Side-chain replacements in a minibinder against an SRPBCC domain protein

The surface covered by the binder ran from an exposed strand near the target's N terminus, across its C-terminal helical region, to a group of neighbouring loops and strands. The target was an SRPBCC domain-containing protein from Actinomycetota, possibly a single domain of it, and the binder was a 73-residue minibinder.

Target sequence: MSRDVEATVDHDRRTATITTTFDHPPEAVWRLWSDPAAVARWWGPPGLPMTVDHHDLRPGGTVEVTVDAPGGTIRGRWDVIAVEPPRALRFTFSSDGLEPTEVDVRIVPEVDGSTQMVVTAGFTSEATFAHALAIGFVEGLSRSVAAAHDAL

Starting binder sequence: MPEDRFRLSPEDADARLRAKQERILRAALEAAAREGRLEERVEELRLNRLFASLFGSRPAEEAIERIRRRLRR

Predicted structure:
Amino acid sequence: MSRDVEATVDHDRRTATITTTFDHPPEAVWRLWSDPAAVARWWGPPGLPMTVDHHDLRPGGTVEVTVDAPGGTIRGRWDVIAVEPPRALRFTFSSDGLEPTEVDVRIVPEVDGSTQMVVTAGFTSEATFAHALAIGFVEGLSRSVAAAHDAL
Amino acid sequence: MPEDRFRLSPEDADARLRAKQERILRAALEAAAREGRLEERVEELRLNRLFASLFGSRPAEEAIERIRRRLRR
């Protein structure tokens, strides 16, 4: 199965959308988000170990992660807004030094038994959006979503 | 504004990210070198958590050191 992704940047909505298709049912794709061991394998930066310190995937819950780097510990956090297993998840993503982004996940079964995953990141201002594009946010998210194929 | 669409392999995404990283680091370090502040700026970038989070500690450190060495020649 191809690990390629489609990235779409919508300048009017200030969103980046990464789409990929898995040869797995929706419940397996859902575990990429609902299983902390899976999250640890794909969500973080490539090549750096990530630890999931807390994983409470319910509305109002949090997912908390750390990455150990030579300059210190980098912390990331999902503030979970909505959870609709196995097809939808929405959260705010925060990390040290980044403006928060809103992430919407849709998991859509296909008639052939494959499953499409659609990850959309949204930004509140044009300045934050422009900065994110300039520093490689779309490329980074694309690389992470592509890596999710190896975490099934 | 128009929508941009890309089909990216993992390798394509990685290569694009590294190219953007290199351009940003080079511009910052070149400016600091012209001001006589190269070593100070190198240390600031190494301590910057945002930079480490976005680019990964090890690849970023290697790029910083590579650019620093070229600028000191």

All structures were predicted, and every binding outcome was computed from their interfaces rather than measured. In each round, a script made one or more replacements in the current lead, meaning the best design up to that point.

In the starting model, binder residues 4 to 8 ran alongside target Val5, Ala7 and Val9, joined by backbone hydrogen bonds. The binder's first helix lay against the target from Leu133 to Ala146, and a later binder loop, around Arg49 to Leu54, reached target Thr73, Asp96, Leu98 and Ile135.

Round 1 put serine in place of Met1, tyrosine in place of Arg7 and tyrosine in place of Leu17 on the binder: predicted binding went down. Met1 had grazed target His11, Arg7 on the strand had formed a salt bridge with target Asp4, and Leu17 on the first helix had rested against target Gly136 and Glu139. The variant could not be placed reliably. A lost charge pair or a crowded helix was a plausible cause.

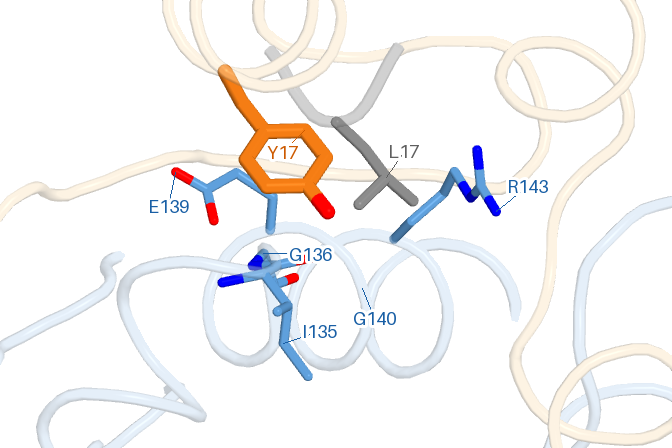
Tyrosine (orange) in place of binder Leu17 (gray), overlaid on the earlier pose, with target Gly136, Glu139 and Gly140 in blue. Throughout, dashed lines are the polar contacts of just the one model drawn; the text counts only contacts that most of the models share.

Round 2, with asparagine in place of Met1 and arginine in place of Leu17, seemed to hurt predicted binding. No dependable arrangement of the complex emerged. Arginine might have paired with target Glu139, but a long, charged chain may have fitted poorly where leucine had lain close against target Gly136. Its effect could not be separated from that of Asn1.

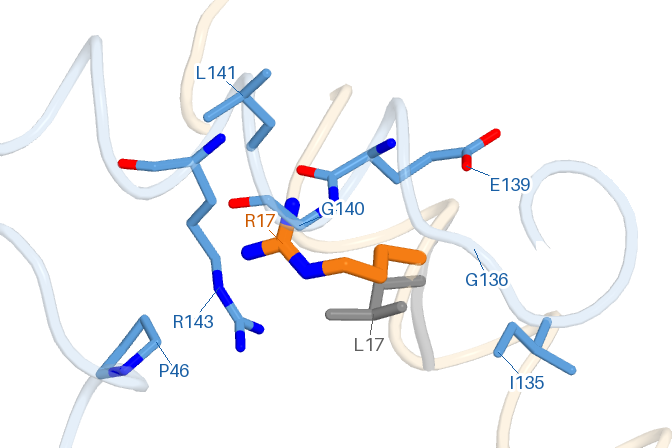
Arginine in place of binder Leu17, overlaid on the earlier pose, with target Gly136 and Glu139.

When round 3 introduced arginine in place of Leu8 and leucine in place of Ile24, modelled binding declined. Leu8 had paired its backbone with target Val5, while Ile24 on the first helix had leaned on target Ile135. The variant's position was uncertain, leaving open whether the new charge on the strand or the altered branching on the helix mattered more.

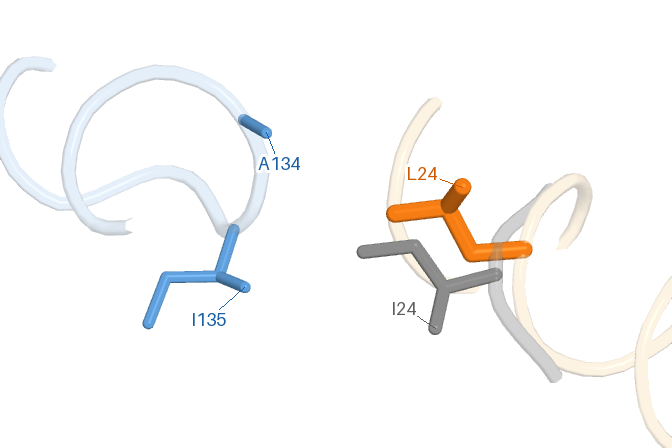
Leucine in place of binder Ile24, overlaid on the earlier pose, with target Ala134 and Ile135.

After round 4 put alanine in place of Arg58, the binder showed a gain in predicted affinity and became the current lead. Neither residue at this third-helix position kept a steady contact with the target. The nearby binder loop changed partners, however: Leu54 left target Ile135 for Phe93, and Phe55 settled against target Gly140 and Leu141. Removing the long arginine may have let these hydrophobic side chains seat better.

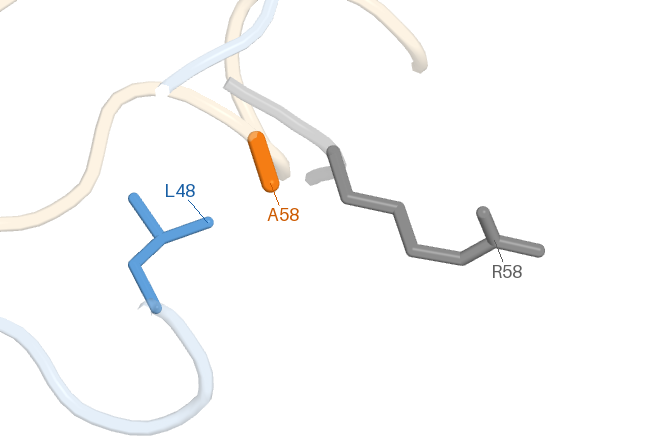
Alanine in place of binder Arg58, with target Leu48.

In round 5, our model estimated that leucine in place of Phe6 and glutamine in place of Pro10 greatly diminished binding. Phe6 had lain against target Ala7 and paired with its backbone, and Pro10, at the start of the first helix, had touched target Arg3 and Ala146. With no trustworthy placement for the variant, the contacts did not explain the loss.

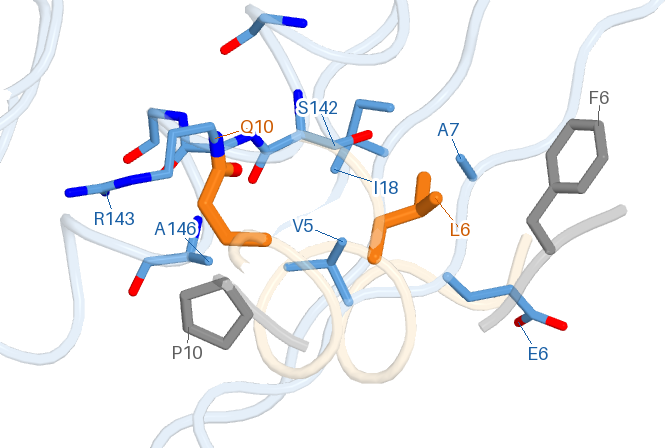
Leucine in place of binder Phe6 and glutamine in place of Pro10, overlaid on the earlier pose, with target Ala7 and Ala146.

Round 6 put threonine in place of Phe6: predicted binding fell far below the current lead. Threonine generally suits strands and could in principle have kept the backbone bond to target Ala7, yet the binder found no clear position. A preference for strands was apparently not enough here.

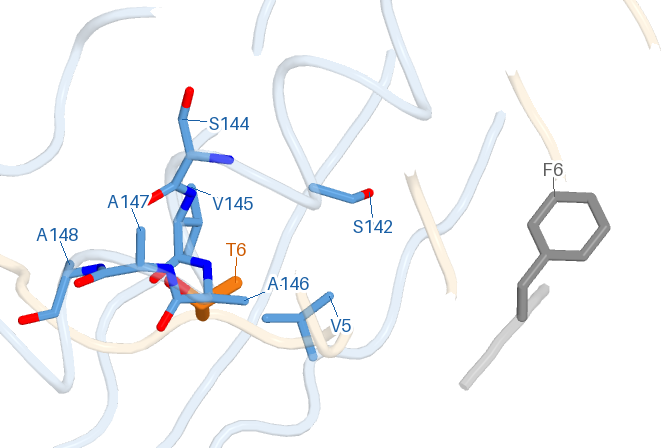
Threonine in place of binder Phe6, overlaid on the earlier pose, with target Val5, Ser142 and Ala146.

Round 7, with tryptophan in place of Asp4, methionine in place of Lys20 and valine in place of Leu54, seemed to hurt predicted binding badly. Binder Asp4 had hydrogen-bonded to target Val9 and His11. Lys20 had bonded to the backbone of target Leu133 and formed a salt bridge with Glu139, and Leu54 had nestled among target Pro45, Val67, Ile74 and Phe93. The new complex was poorly defined. Methionine lacks lysine's charge, valine has less reach than leucine and tryptophan is far bulkier than aspartate, so any of them could have contributed.

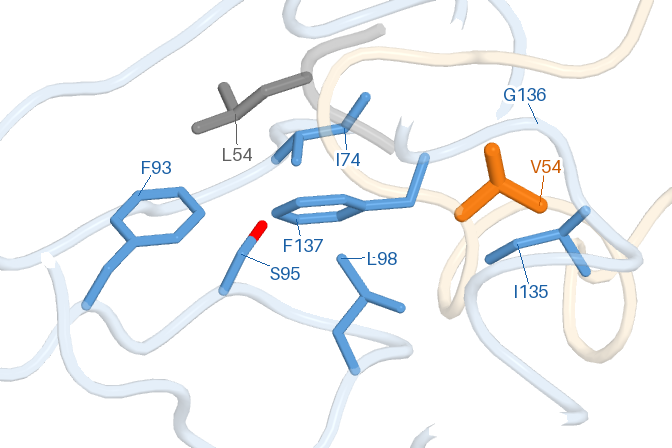
Valine in place of binder Leu54, overlaid on the earlier pose, with target Ile74 and Phe93.

When round 8 introduced glutamine in place of Pro10, valine in place of Leu25 and asparagine in place of Phe51, modelled binding improved, and all three were carried forward. Gln10 lay against target Ala146 and Ala147, where proline had met Arg3 and Ala146. Binder positions 25 and 51 had no lasting target contact before or after. Elsewhere, binder Leu54 gained target Met50, and binder Glu11 lost a salt bridge with target Arg3. No single replacement could be credited, especially as Gln10 had also been part of the loss in round 5.

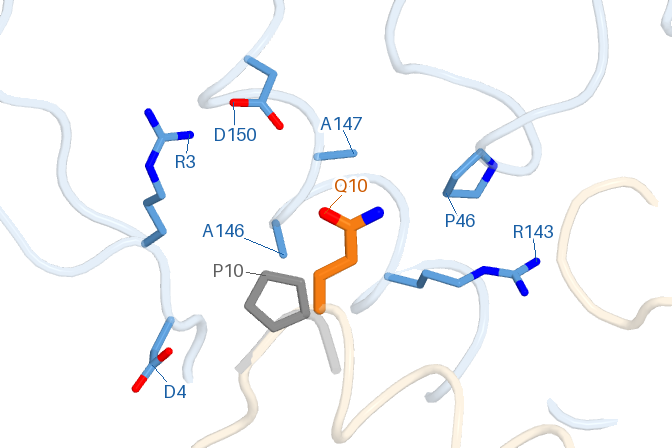
Glutamine in place of binder Pro10, with target Arg3, Ala146 and Ala147.

After round 9 put leucine in place of Phe6, the binder showed a large loss in predicted affinity. Phe6 had held the backbone bond to target Ala7, and the variant could not be positioned with confidence. Leucine offers the same backbone groups, so that contact did not explain why this lead was so sensitive.

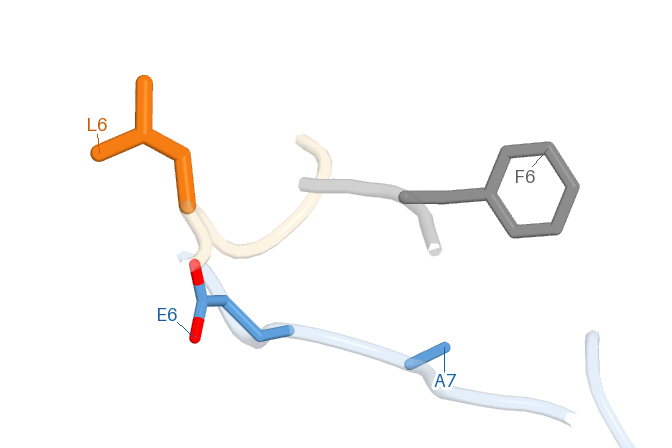
Leucine in place of binder Phe6, overlaid on the earlier pose, with target Glu6 and Ala7.

In round 10, our model estimated that glutamate in place of Gly56 left binding about the same. The loop glycine had only brushed target Ile135, whereas glutamate rested on target Ile74. The added contact brought no evident benefit, and the current lead was retained.

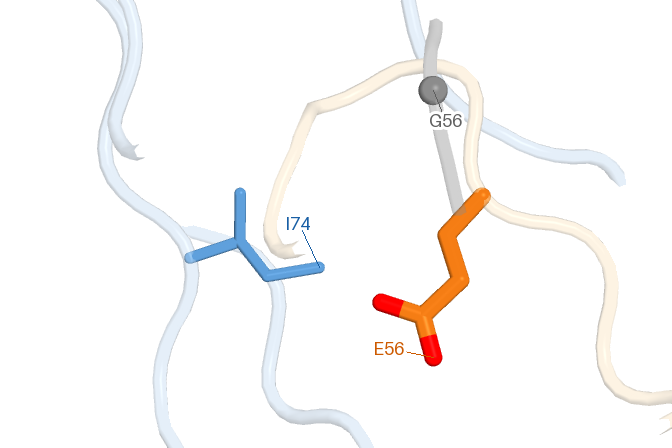
Glutamate in place of binder Gly56, with the old binder overlaid on the new pose beside target Ile74.

Round 11 put histidine in place of Ala13, serine in place of Leu50 and histidine in place of Phe55: predicted binding dropped steeply. Ala13 had sat against target Ser142 and Arg143, and Leu50 had no regular partner. Phe55 had occupied a hydrophobic patch formed by target Trp43, Phe93, Phe137, Gly140 and Leu141. No reliable complex emerged, but histidine may have been too large at position 13 or too polar at position 55.

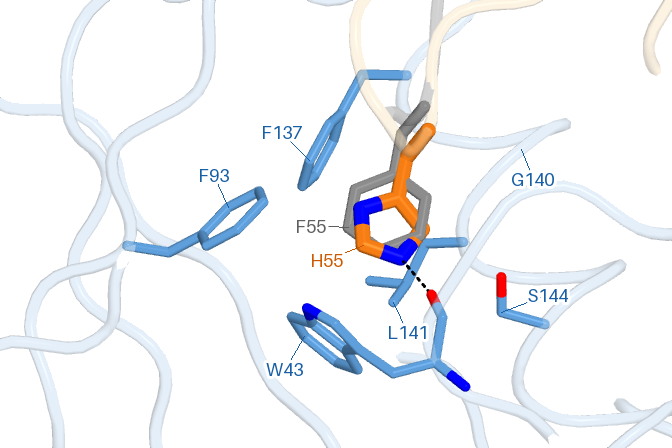
Histidine in place of binder Phe55, with target Trp43, Phe93, Phe137 and Leu141.

Round 12, with aspartate in place of Arg7, valine in place of Leu8 and histidine in place of Leu50, seemed to do great harm to predicted binding. Arg7 had bonded to target Ser2 and paired with target Asp4, Leu8 had joined the backbone of target Val5, and Leu50 had no stable contact. The variant's placement was unresolved. Trading a salt bridge for two neighbouring negative charges was one likely contributor.

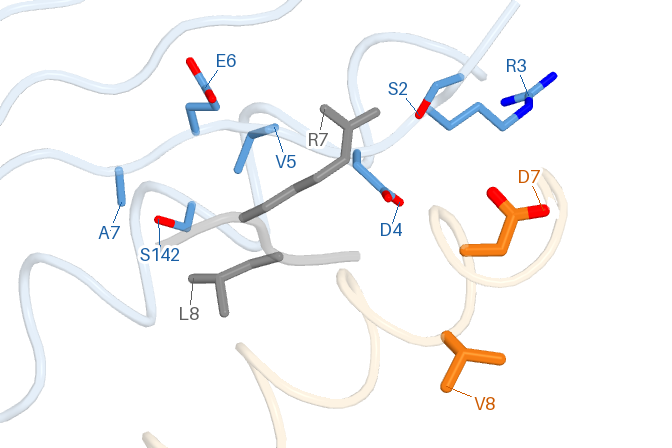
Aspartate in place of binder Arg7 and valine in place of Leu8, overlaid on the earlier pose, with target Ser2, Asp4 and Val5.

When round 13 introduced phenylalanine in place of Leu8, histidine in place of Lys20 and tyrosine in place of Ser53, modelled binding declined sharply. The binder had no convincing position. Histidine, shorter than lysine and mostly neutral, was unlikely to keep the links to target Leu133 and Glu139. The larger rings may also have crowded the strand beside target Val5, or the loop where Ser53 had skimmed target residues including Ile74 and Leu98.

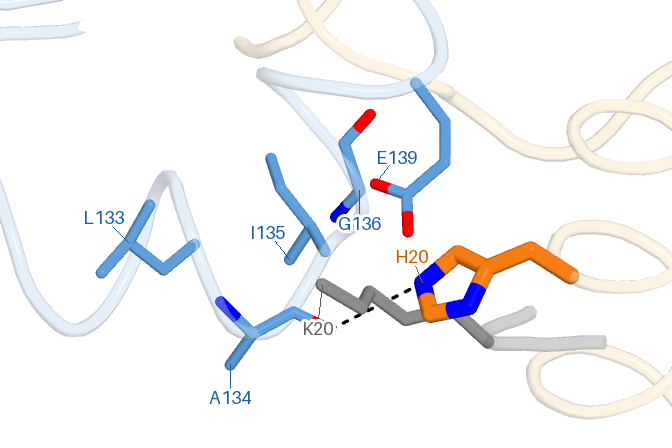
Histidine in place of binder Lys20, with target Leu133 and Glu139.

After round 14 put histidine in place of Gln10 and isoleucine in place of Leu17, expected affinity was far lower. Gln10 had covered target Ala146 and Ala147, and Leu17 had met target Gly136 and Glu139. The new contacts could not be established. A rigid ring or a branch close to the backbone may have disturbed the fit against these mostly small residues.

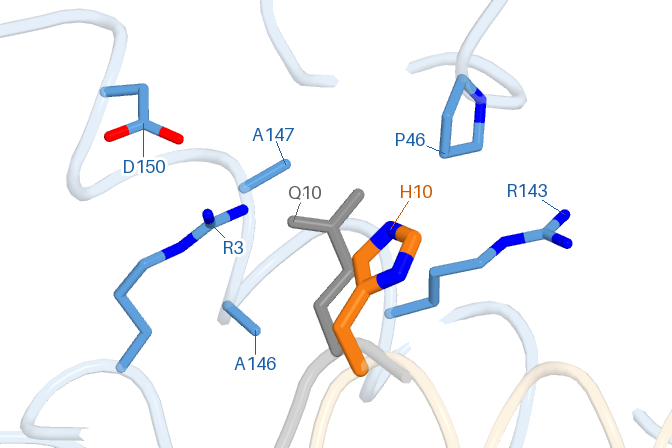
Histidine in place of binder Gln10, with target Ala146, Ala147 and Asp150.

In round 15, our model estimated that asparagine in place of Gln10 diminished binding severely. The variant had no settled position. Asparagine keeps the amide but is one carbon shorter and less suited to helices, which suggested that reach toward target Ala146 and Ala147, or local backbone shape, mattered more than the amide itself.

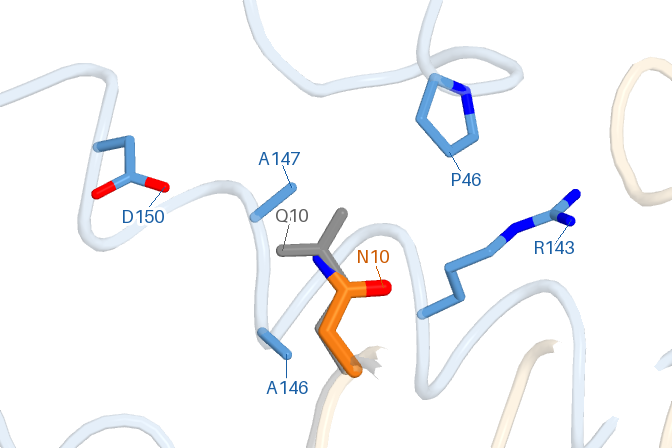
Asparagine in place of binder Gln10, with target Ala146 and Ala147.

Round 16 put serine in place of Asp14: predicted binding stayed roughly level, and the current lead was kept. Asp14 on the first helix had formed a salt bridge with target Arg143, which serine hardly reached. That charge pair appeared to contribute little, as often happens where water competes for the charges.

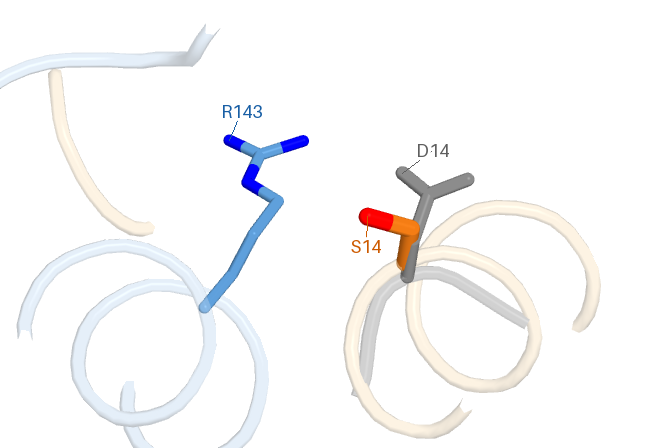
Serine in place of binder Asp14, with target Arg143.

Round 17, with leucine in place of Phe6, valine in place of Ile24 and valine in place of Ala60, seemed to help predicted binding, and this design became the current lead. Leu6 kept the backbone bond to target Ala7, Val24 grazed target Ala134 as isoleucine had, and position 60 on the third helix still had no steady partner. Binder Leu54 lost its contact with target Met50. These contacts did not explain the gain. Since Leu6 alone had been very costly in round 9, its effect apparently depended on the accompanying replacements.

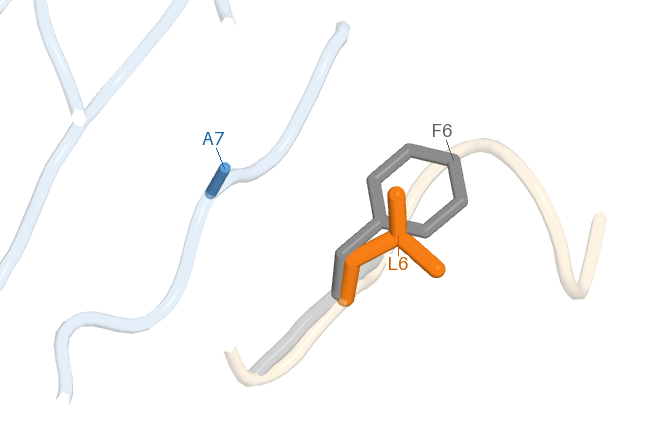
Leucine in place of binder Phe6, with target Ala7.

When round 18 introduced glutamate in place of Gly56 and glycine in place of Pro59, modelled binding improved, and both were carried forward. Gly56 had no persistent contact, whereas Glu56 lay against target Ile135 and Phe137, presumably through its nonpolar stem. Position 59 had no regular partner in either design. Binder Val24 also gained target Ile135, Ala58 met target Pro45, and Leu50 formed a backbone hydrogen bond with target His131. Glu56 alone had been neutral in an earlier lead, so removing the rigid proline may have helped the loop settle differently.

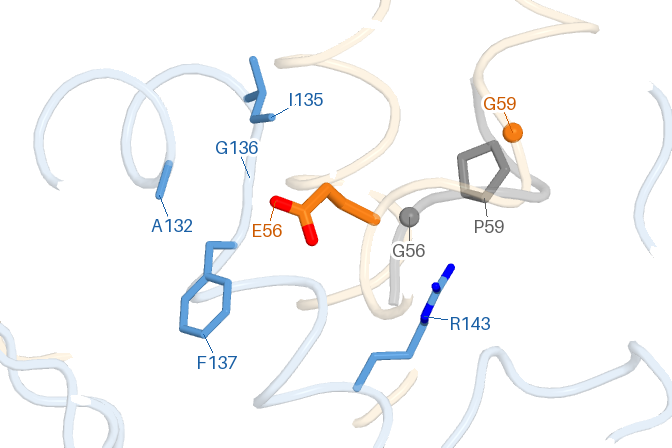
Glutamate in place of binder Gly56 and glycine in place of Pro59, with target Ile135 and Phe137.

After round 19 put isoleucine in place of Arg49, the binder showed a large loss in predicted affinity. Arginine had hydrogen-bonded to the backbone of target Gly71, which isoleucine's side chain cannot do, and Ile49 found no lasting partner. Backbone bonds from binder Leu50 to target His131 and from Leu54 to target Ser95 also disappeared, as did the contact of Ser57 with target Ile74, although binder Leu17 regained target Glu139. Arg49 therefore seemed to anchor the wider loop.

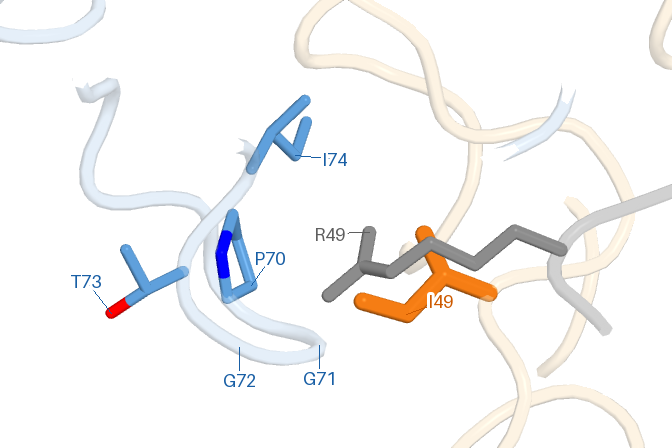
Isoleucine in place of binder Arg49, with target Gly71, Thr73 and Ile74.

The best design overall came from round 18 and was predicted to bind far better than the starting binder. It carried Leu6, Gln10, Val24, Val25, Asn51, Glu56, Ala58, Gly59 and Val60.

Final binder sequence: MPEDRLRLSQEDADARLRAKQERVVRAALEAAAREGRLEERVEELRLNRLNASLFESAGVEEAIERIRRRLRR

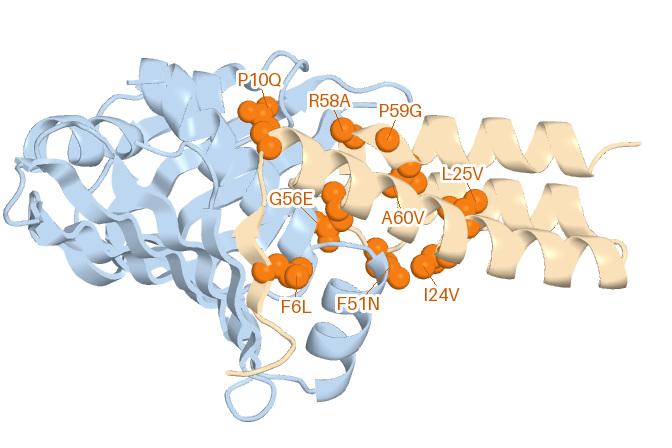
The whole final complex, with the target pale blue, the binder pale orange and side chains that differ from the start as orange spheres.

Taken together, the predictions favored a binder that paired its backbone at positions 4, 6 and 8 with the target's N-terminal strand, with Arg7 facing target Asp4. On the first helix, they favored glutamine at 10 against target Ala146 and Ala147, a small residue at 13, leucine at 17 and lysine at 20 for target Leu133 and Glu139. In the loop, they favored arginine at 49 as a hydrogen-bond donor, hydrophobic Leu54 and Phe55 around target Phe93, and Glu56 accompanied by small residues at 58 and 59. Many of these preferences rested on grouped replacements and remained tentative.

The clearest things to avoid were asparagine at binder position 10, isoleucine at 49 and threonine at 6, where leucine was also costly on its own. Predicted binding also fell in designs with a negative charge at 7, no lysine at 20, or a smaller or more polar side chain at 54 or 55.